# Designing an antibody Fv against a transcriptional regulator

Target, a transcriptional regulator (possibly one domain of it): MASTPSVSELRRTKFARRLPAELSELAGPAHGTVSLPLHMAWSGLTQFDLERPRLRMSFYRIVLAEGMRDDLVQYLNHDLLISMWPVLRTLISRDIRDTWESAFTELTAHATAVA

Starting Fv, with each chain numbered sequentially: VH: QVQLVQSGAEVKKPGASVKVSCKASGYNFDDSLLSWVRQAPGQGLEWMGVIDGDGRTVYAQKLQGRVTMTTDTSTSTAYMELRSLRSDDTAVYYCARDGSSYLDVWGQGTTVTVSS VL: DIQMTQSPSSLSASVGDRVTITCRASEDILDYLSWYQQKPGKAPKLLIYAISNLQTGVPSRFSGSGSGTDFTLTISSLQPEDFATYYCQQSLDARTFGQGTKLEIK

Modelled complex:
């Protein structure tokens, strides 16, 4: 008997398919100003100065929400993602957060570290 | 630019079926969810269901058993079929992209009139 | 299903007024709340997502606030082009819309 999926499950499946195989594949810039491609820039703001923490956080939130696998690899930086995750995880949807945390122990290892 | 273009108006009798199309352009159709929403004359918005790139669907409980949503990825087109039409199915039917959990791009709407 | 209740059902206001529309969910929907504007004969248009984030091209006079089950859309200085019907929507799971608030400009 096939179970009926929820809308949340459909969204999680889509986000899971976008994931890189390993966080080390994330090769985005750590510095400078980046431009969003048109398919993610429909919100209007297209230039992000990664030296400014609030803009960098907004950029990462947009890329996590809208990016395909190639976008994630191209725009997200491995070390930055891990260091930003404790705050970033509160700014993204629960479906995105759960998908990434279930796939990458590096993200949950920090969350379970001694407080 | 992201765009959803729907098929034209339909007039149907009770008991018939209607199939509305929604052609997508400007984004990766296979990796986005697409919802259907309808609006009866003078009434609010009613979500009908959603389909993903694999053809998996979730339908609104009220419509379960009467609605079928499909896609044709070769043409980037989604379809919504509503069967056993009743007069209270008269509405404008919209498709909308659900790419980031919100309905960010909407089709122009398709008027379906069900009258005896 | 999660029920969404909007208040008021209709509202008349003058250009320049501050307008507030409220939306209540039957259970905690976290930040899965969006607001849509619909003008007569047109498809709805996304205004605000995740409670308070403005969609591209939406004027800054629009703002959203709230948490959990209680949410507010505010127009700080009403303009003639803001005549429309406004809907809230939850997207935690099976989507549901509020019944709508029709805003008429005096």

All structures and binding effects here are computed estimates that would need to be confirmed by experiment.

## Round 1

What does H:Val50→Met / H:Val58→Trp / L:Asn53→Glu do to the starting design (H: marks the heavy chain, L: the light chain, and target residues have no prefix)?

The predicted effect is negative, so the starting design remains the current lead. Both CDR-H2 valines rest against Val7, and H:Val58 also meets Pro5, Ser6 and Leu10. L:Asn53, in CDR-L2, has no lasting contact. The variant cannot be placed reliably on the target. Larger side chains may crowd the hydrophobic patch, but the edits cannot be judged separately.

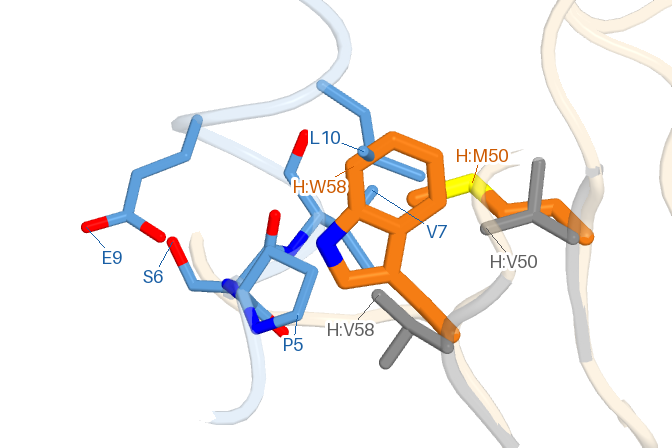
H:Val58→Trp and H:Val50→Met overlaid on the earlier pose near Pro5, Val7 and Leu10, with old side chains gray, new ones orange and target residues blue. Each close-up shows one of several predicted models, with close polar atoms joined by dashes; the discussion ignores those that don't recur across predictions.

## Round 2

How does L:Gln55→Trp, in CDR-L2, compare with the current lead?

It is predicted to be neutral and is not kept. Glutamine lies against the target's Trp42, and tryptophan does the same. The larger ring finds no new partner, which may explain why it adds nothing.

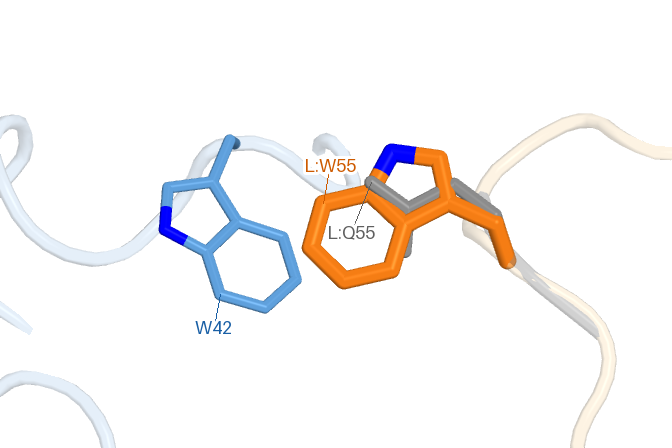
L:Gln55→Trp beside Trp42, with the old binder overlaid on the new pose.

## Round 3

What happens with H:Asp104→Arg / L:Tyr32→Ser / L:Asp93→Ser?

The combination is predicted to be deleterious and is dropped. In the current lead, H:Asp104 of CDR-H3 touches Trp42 and sits near the like-charged Glu66. L:Tyr32 of CDR-L1 leans on Arg94, and L:Asp93 of CDR-L3 hydrogen-bonds to the Val7 backbone. The variant has no dependable pose. Arginine could in principle complement Glu66, but any such benefit may be outweighed by the loss of the light-chain ring and carboxylate.

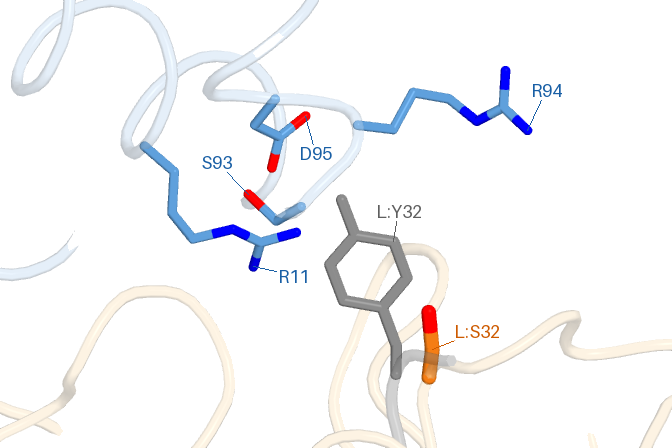
L:Tyr32→Ser overlaid on the earlier pose near Arg11, Arg94 and Asp95.

## Round 4

What comes of H:Asp98→Glu, in CDR-H3?

This edit is predicted to be beneficial, and the variant becomes the current lead. Aspartate makes no steady contact here. Glutamate lies along Arg11, forms a salt bridge with it, and makes a backbone hydrogen bond to Lys14, while H:Ser101 gives up its hydrogen bond to Arg11. The extra methylene probably brings the same negative charge within reach of the arginine.

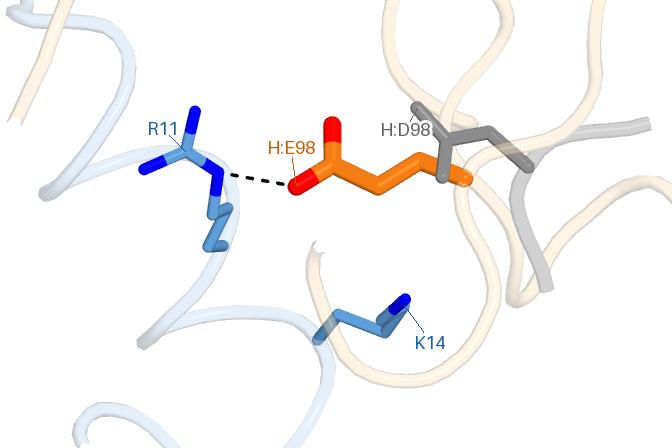
H:Asp98→Glu with Arg11 and Lys14.

## Round 5

How does the design respond to H:Ser100→His, in CDR-H3?

The predicted effect is negative, and serine stays. It only grazes Phe15, Ala65, Glu66 and Ser93, whereas histidine presses against Ala65. L:Gln55 gains contact with Trp42, but H:Gly99 loses its backbone hydrogen bond to Lys14. The ring may be too bulky to fit without disturbing the loop.

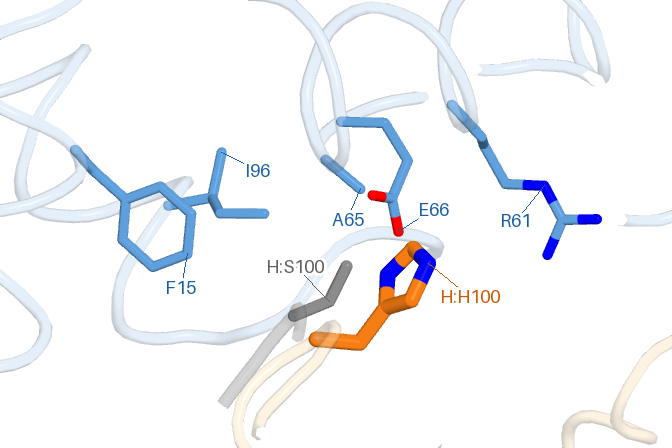
H:Ser100→His among Phe15, Ala65, Glu66 and Ile96.

## Round 6

What is the effect of H:Asp52→Gly / H:Ser100→Thr / L:Leu92→Phe?

Together they are predicted to be strongly deleterious, and none is kept. H:Asp52 of CDR-H2 sits against Leu10, H:Ser100 makes only glancing contacts, and L:Leu92 of CDR-L3 brushes Ser8 and Arg11. No trustworthy pose emerges for the variant. Glycine removes a contacting side chain while the other edits add bulk, and any of these could contribute.

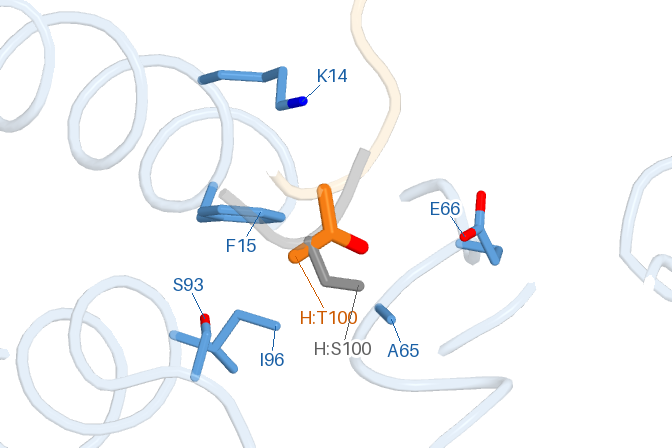
H:Ser100→Thr near Phe15, Ala65, Glu66 and Ser93.

## Round 7

Where does H:Asp31→Leu / H:Arg97→Lys / H:Gly99→Ser leave the design?

The predicted effect is negligible, so the current lead stands. In CDR-H1, leucine trades the salt bridge between H:Asp31 and Arg18 for side-chain contact and a backbone hydrogen bond, and still meets Met68. In CDR-H3, H:Lys97 preserves the salt bridge to Glu66 but no longer touches Trp42. H:Ser99 hydrogen-bonds to Glu66, replacing glycine's backbone bond to Lys14.

Elsewhere, H:Ser101 settles against Arg11, while the hydrogen bonds from H:Arg56 to Thr13 and from the H:Glu98 backbone to Lys14 disappear. Gains and losses seem to cancel.

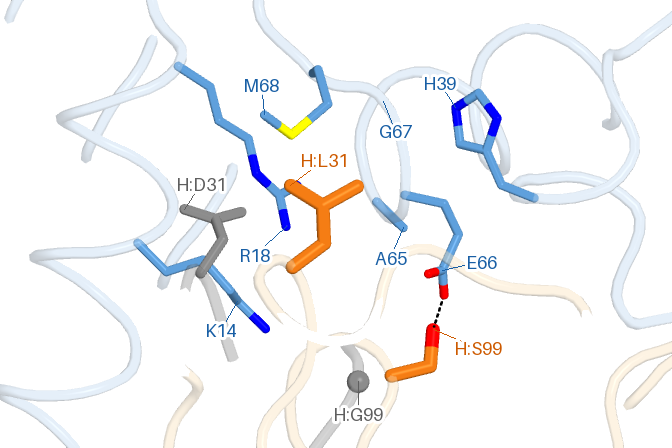
H:Asp31→Leu and H:Gly99→Ser with Lys14, Arg18, Glu66 and Met68.

## Round 8

What does H:Glu98→Ala do?

It has a large negative predicted effect, and glutamate is retained. Alanine can neither lie along Arg11 as glutamate does nor form its salt bridge, and the variant cannot be docked with confidence. Taken with the aspartate comparison, this suggests that the position needs both negative charge and reach.

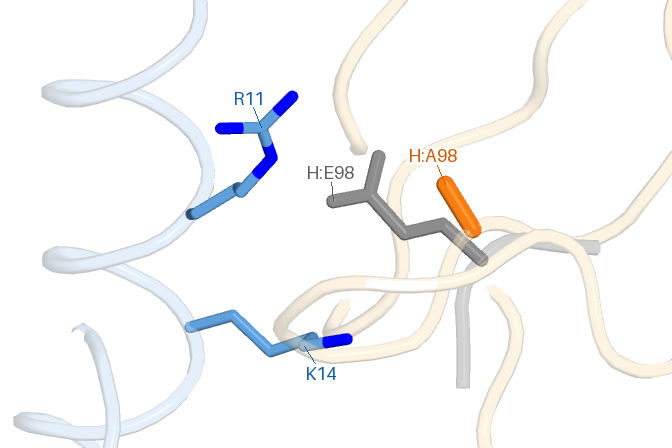
H:Glu98→Ala overlaid on the earlier pose beside Arg11 and Lys14.

## Round 9

How does H:Ser101→Met, in CDR-H3, fare?

The edit is predicted to be neutral and is left behind. Serine hydrogen-bonds to Ser93 and Asp95, while methionine fits against both and also against Arg11 and Phe15. Backbone hydrogen bonds appear from H:Asp31 to Arg18 and from H:Ser100 to Lys14. However, H:Asp31 loses its salt bridge, H:Val50 leaves Val7, and L:Tyr32 loses its hydrogen bond to Asp95. The added nonpolar contact apparently just offsets what is given up.

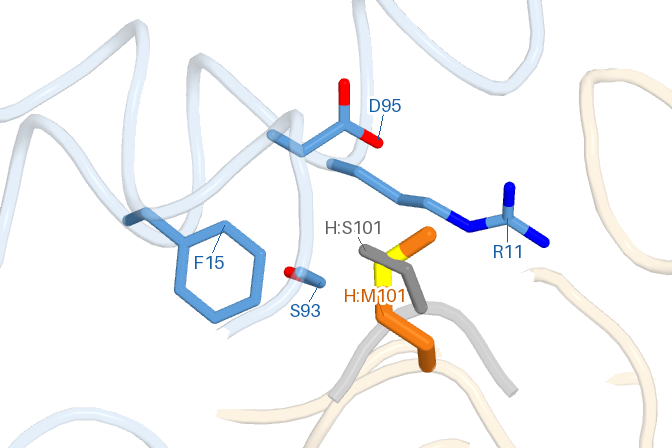
H:Ser101→Met among Arg11, Phe15, Ser93 and Asp95.

## Round 10

What follows from L:Tyr32→Phe?

This edit is predicted to be highly deleterious and is rejected. In the current lead, the tyrosine rests on Arg94 and Asp95 and hydrogen-bonds to Asp95. Phenylalanine lacks only the hydroxyl, yet the variant has no reliable pose. The hydroxyl therefore seems important, probably because it gives the target's carboxylate a partner that a bare ring cannot.

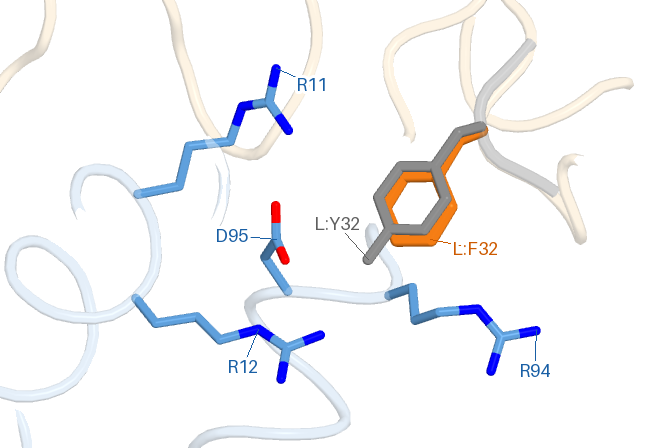
L:Tyr32→Phe overlaid on the earlier pose near Arg94 and Asp95.

## Round 11

What happens with L:Asp31→Lys, in CDR-L1?

The predicted effect is strongly negative, so aspartate stays. It forms a salt bridge with Arg94, and with lysine in its place the model finds no convincing arrangement of the complex. Reversing the charge probably turns attraction into repulsion.

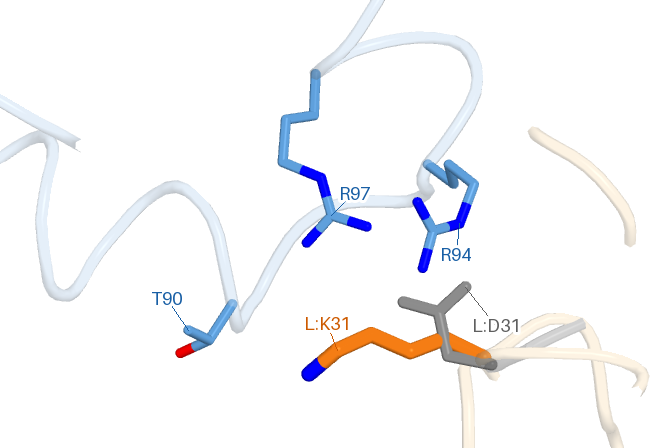
L:Asp31→Lys overlaid on the earlier pose near Thr90, Arg94 and Arg97.

## Round 12

How does H:Glu98→Arg / L:Tyr32→Trp / L:Asp93→Glu compare?

The set is predicted to be severely deleterious and is discarded. Arginine puts a positive charge where glutamate paired with Arg11, and tryptophan lacks the hydroxyl that bonded to Asp95. Glutamate lengthens L:Asp93, which hydrogen-bonds to the backbone of Val7 and Ser8 and, through its own backbone, to Arg11. The variant's pose is unresolved. The first two edits echo rounds 8 and 10, but no share of the loss can be assigned to any one.

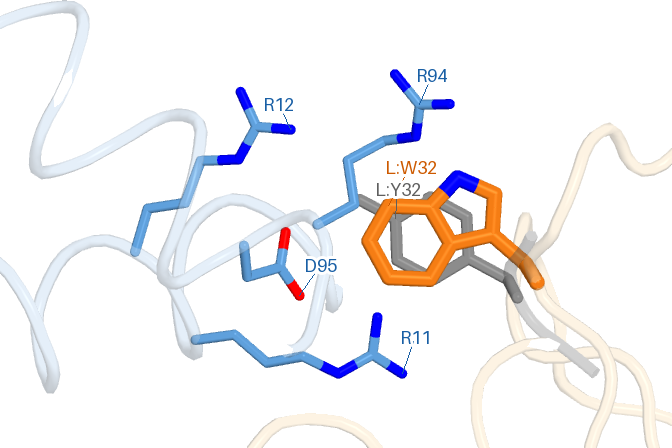
L:Tyr32→Trp overlaid on the earlier pose near Arg11, Arg94 and Asp95.

## Round 13

What is the result of H:Ser100→Arg?

Arginine is predicted to be deleterious, leaving the current lead in place. It lies against Ala65 and Glu66, which serine only skims, but forms no salt bridge with the glutamate. H:Asp31 gains a backbone hydrogen bond to Arg18, and H:Leu33 loses contact with Lys14. As with histidine, a large side chain seems to cost more than its new contacts return.

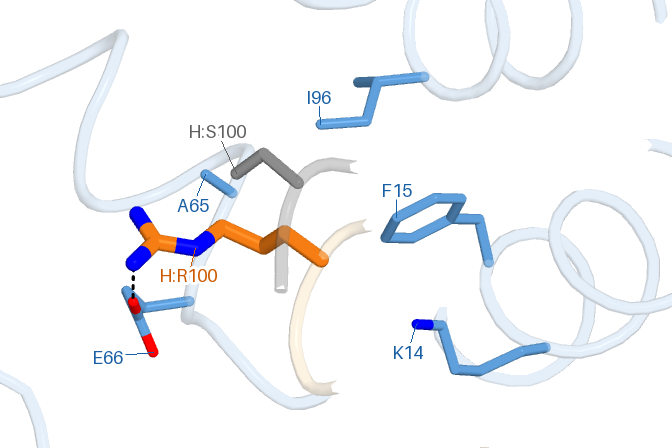
H:Ser100→Arg near Lys14, Ala65 and Glu66.

## Round 14

What does H:Ser100→Pro / H:Tyr102→Gly / L:Leu33→Phe do?

The predicted effect is essentially nil, and the edits are not carried forward. Proline nestles against Ala65 and Glu66, with a backbone hydrogen bond to Ser93. Neither H:102 in CDR-H3 nor L:33 in CDR-L1 engages the target steadily, before or after. H:Val2 loses Trp42, and H:Gly99 loses its bond to Lys14. A compact residue at H:100 appears tolerable, at least in this combination.

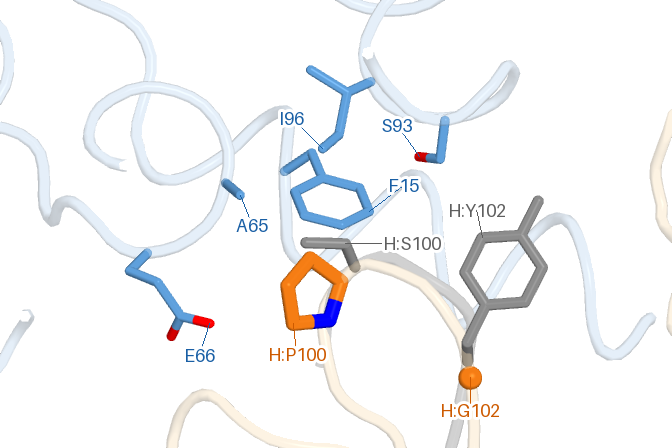
H:Ser100→Pro and H:Tyr102→Gly with Ala65, Glu66 and Ser93.

## Round 15

How does the framework edit L:Tyr49→Trp fare?

Its predicted effect is positive, making this variant the current lead. Tyrosine hydrogen-bonds to Arg61, whereas tryptophan lies against Ile92 and Ser93 in a target loop. The broader ring probably gains more from covering this surface than it loses with the hydrogen bond.

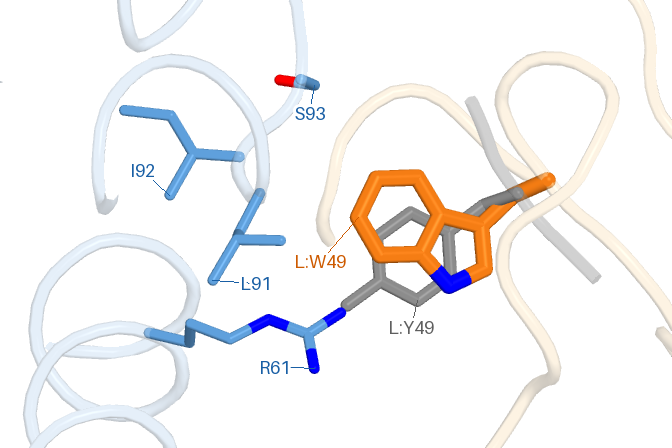
L:Tyr49→Trp with Arg61, Ile92 and Ser93.

## Round 16

What comes of H:Asp31→Asn / H:Ser100→Ala / L:Ala94→Asp?

The combination is predicted to be beneficial, and all of it passes into the current lead. Asparagine exchanges the Arg18 salt bridge for a hydrogen bond and keeps the Met68 contact. It also touches Lys14 and hydrogen-bonds to its backbone, something an amide can do as a donor and a carboxylate cannot.

H:Ala100 lightly brushes Phe15 and Ile96 as well as Ala65 and Ser93. L:Asp94, in CDR-L3, grazes Val7 as alanine did, and neighbouring L:Asp93 gains a hydrogen bond to Ser8. Asparagine shows the clearest change in contacts, but its contribution is not isolated.

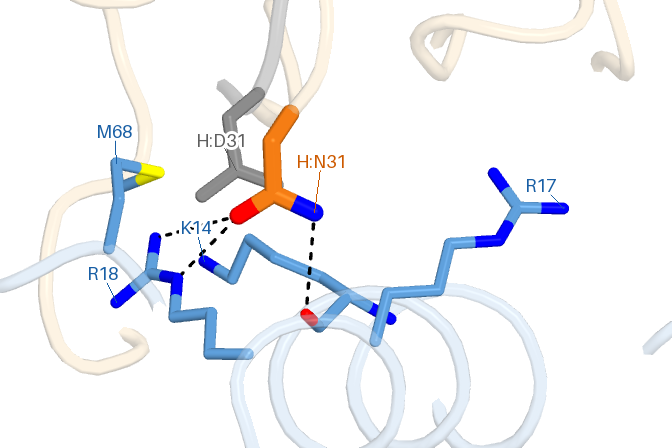
H:Asp31→Asn with Lys14, Arg18 and Met68.

## Round 17

What is the effect of H:Asn31→Tyr / H:Glu98→Trp / H:Ala100→Leu?

The predicted effect is large and negative, so the current lead holds. The edits remove the amide that bonds to Lys14 and Arg18, take away the charge paired with Arg11, and enlarge H:100. The variant cannot be positioned reliably. Earlier rounds make the last two changes plausible causes, though all three may contribute.

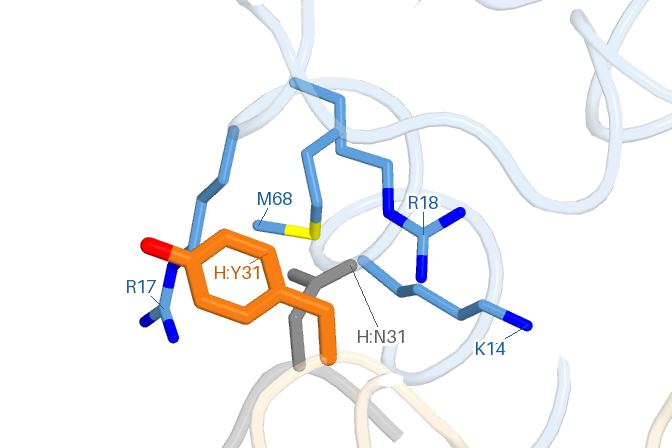
H:Asn31→Tyr near Lys14, Arg18 and Met68.

## The resulting design

The best design overall is the one from round 16: VH: QVQLVQSGAEVKKPGASVKVSCKASGYNFDNSLLSWVRQAPGQGLEWMGVIDGDGRTVYAQKLQGRVTMTTDTSTSTAYMELRSLRSDDTAVYYCAREGASYLDVWGQGTTVTVSS VL: DIQMTQSPSSLSASVGDRVTITCRASEDILDYLSWYQQKPGKAPKLLIWAISNLQTGVPSRFSGSGSGTDFTLTISSLQPEDFATYYCQQSLDDRTFGQGTKLEIK

It carries H:Asp31→Asn / H:Asp98→Glu / H:Ser100→Ala / L:Tyr49→Trp / L:Ala94→Asp. It is predicted to bind far better than the starting design, with moderate confidence in the modelled interface.

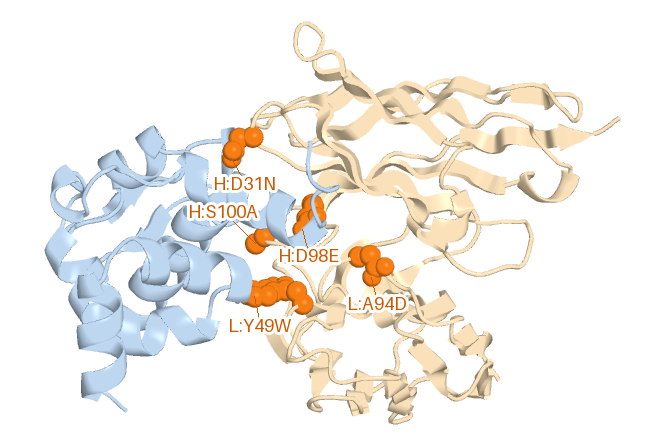
The whole final complex, with the target pale blue, the binder pale orange and side chains that differ from the start as orange spheres.

## What this target wants from a binder

The predictions favor acidic and polar partners for the target's basic helix from Arg11 to Arg18. The best-supported choice is glutamate at H:98, long enough to reach Arg11. H:Asn31 bonds to Lys14 and Arg18, though it was only tried alongside other edits. H:Asp54 pairs with Arg17 but was never varied.

Around Ile92 to Asp95, the predictions favor an acid at L:31 for Arg94, tyrosine with its hydroxyl at L:32 for Asp95, and a broad tryptophan ring at L:49.

In the model, H:Leu33, H:Trp47, H:Val50 and H:Val58 cover the hydrophobic Val7 and Leu10, L:Asp93 bonds to the nearby backbone, and H:Arg97 pairs with Glu66. Evidence for these comes only from the structure or from combined edits.

The predictions favor keeping H:100 small and avoiding histidine or arginine there. They also argue against shortening H:Glu98, making L:31 positive or removing the L:Tyr32 hydroxyl. Tryptophan at L:55 and methionine at H:101 bring no predicted gain.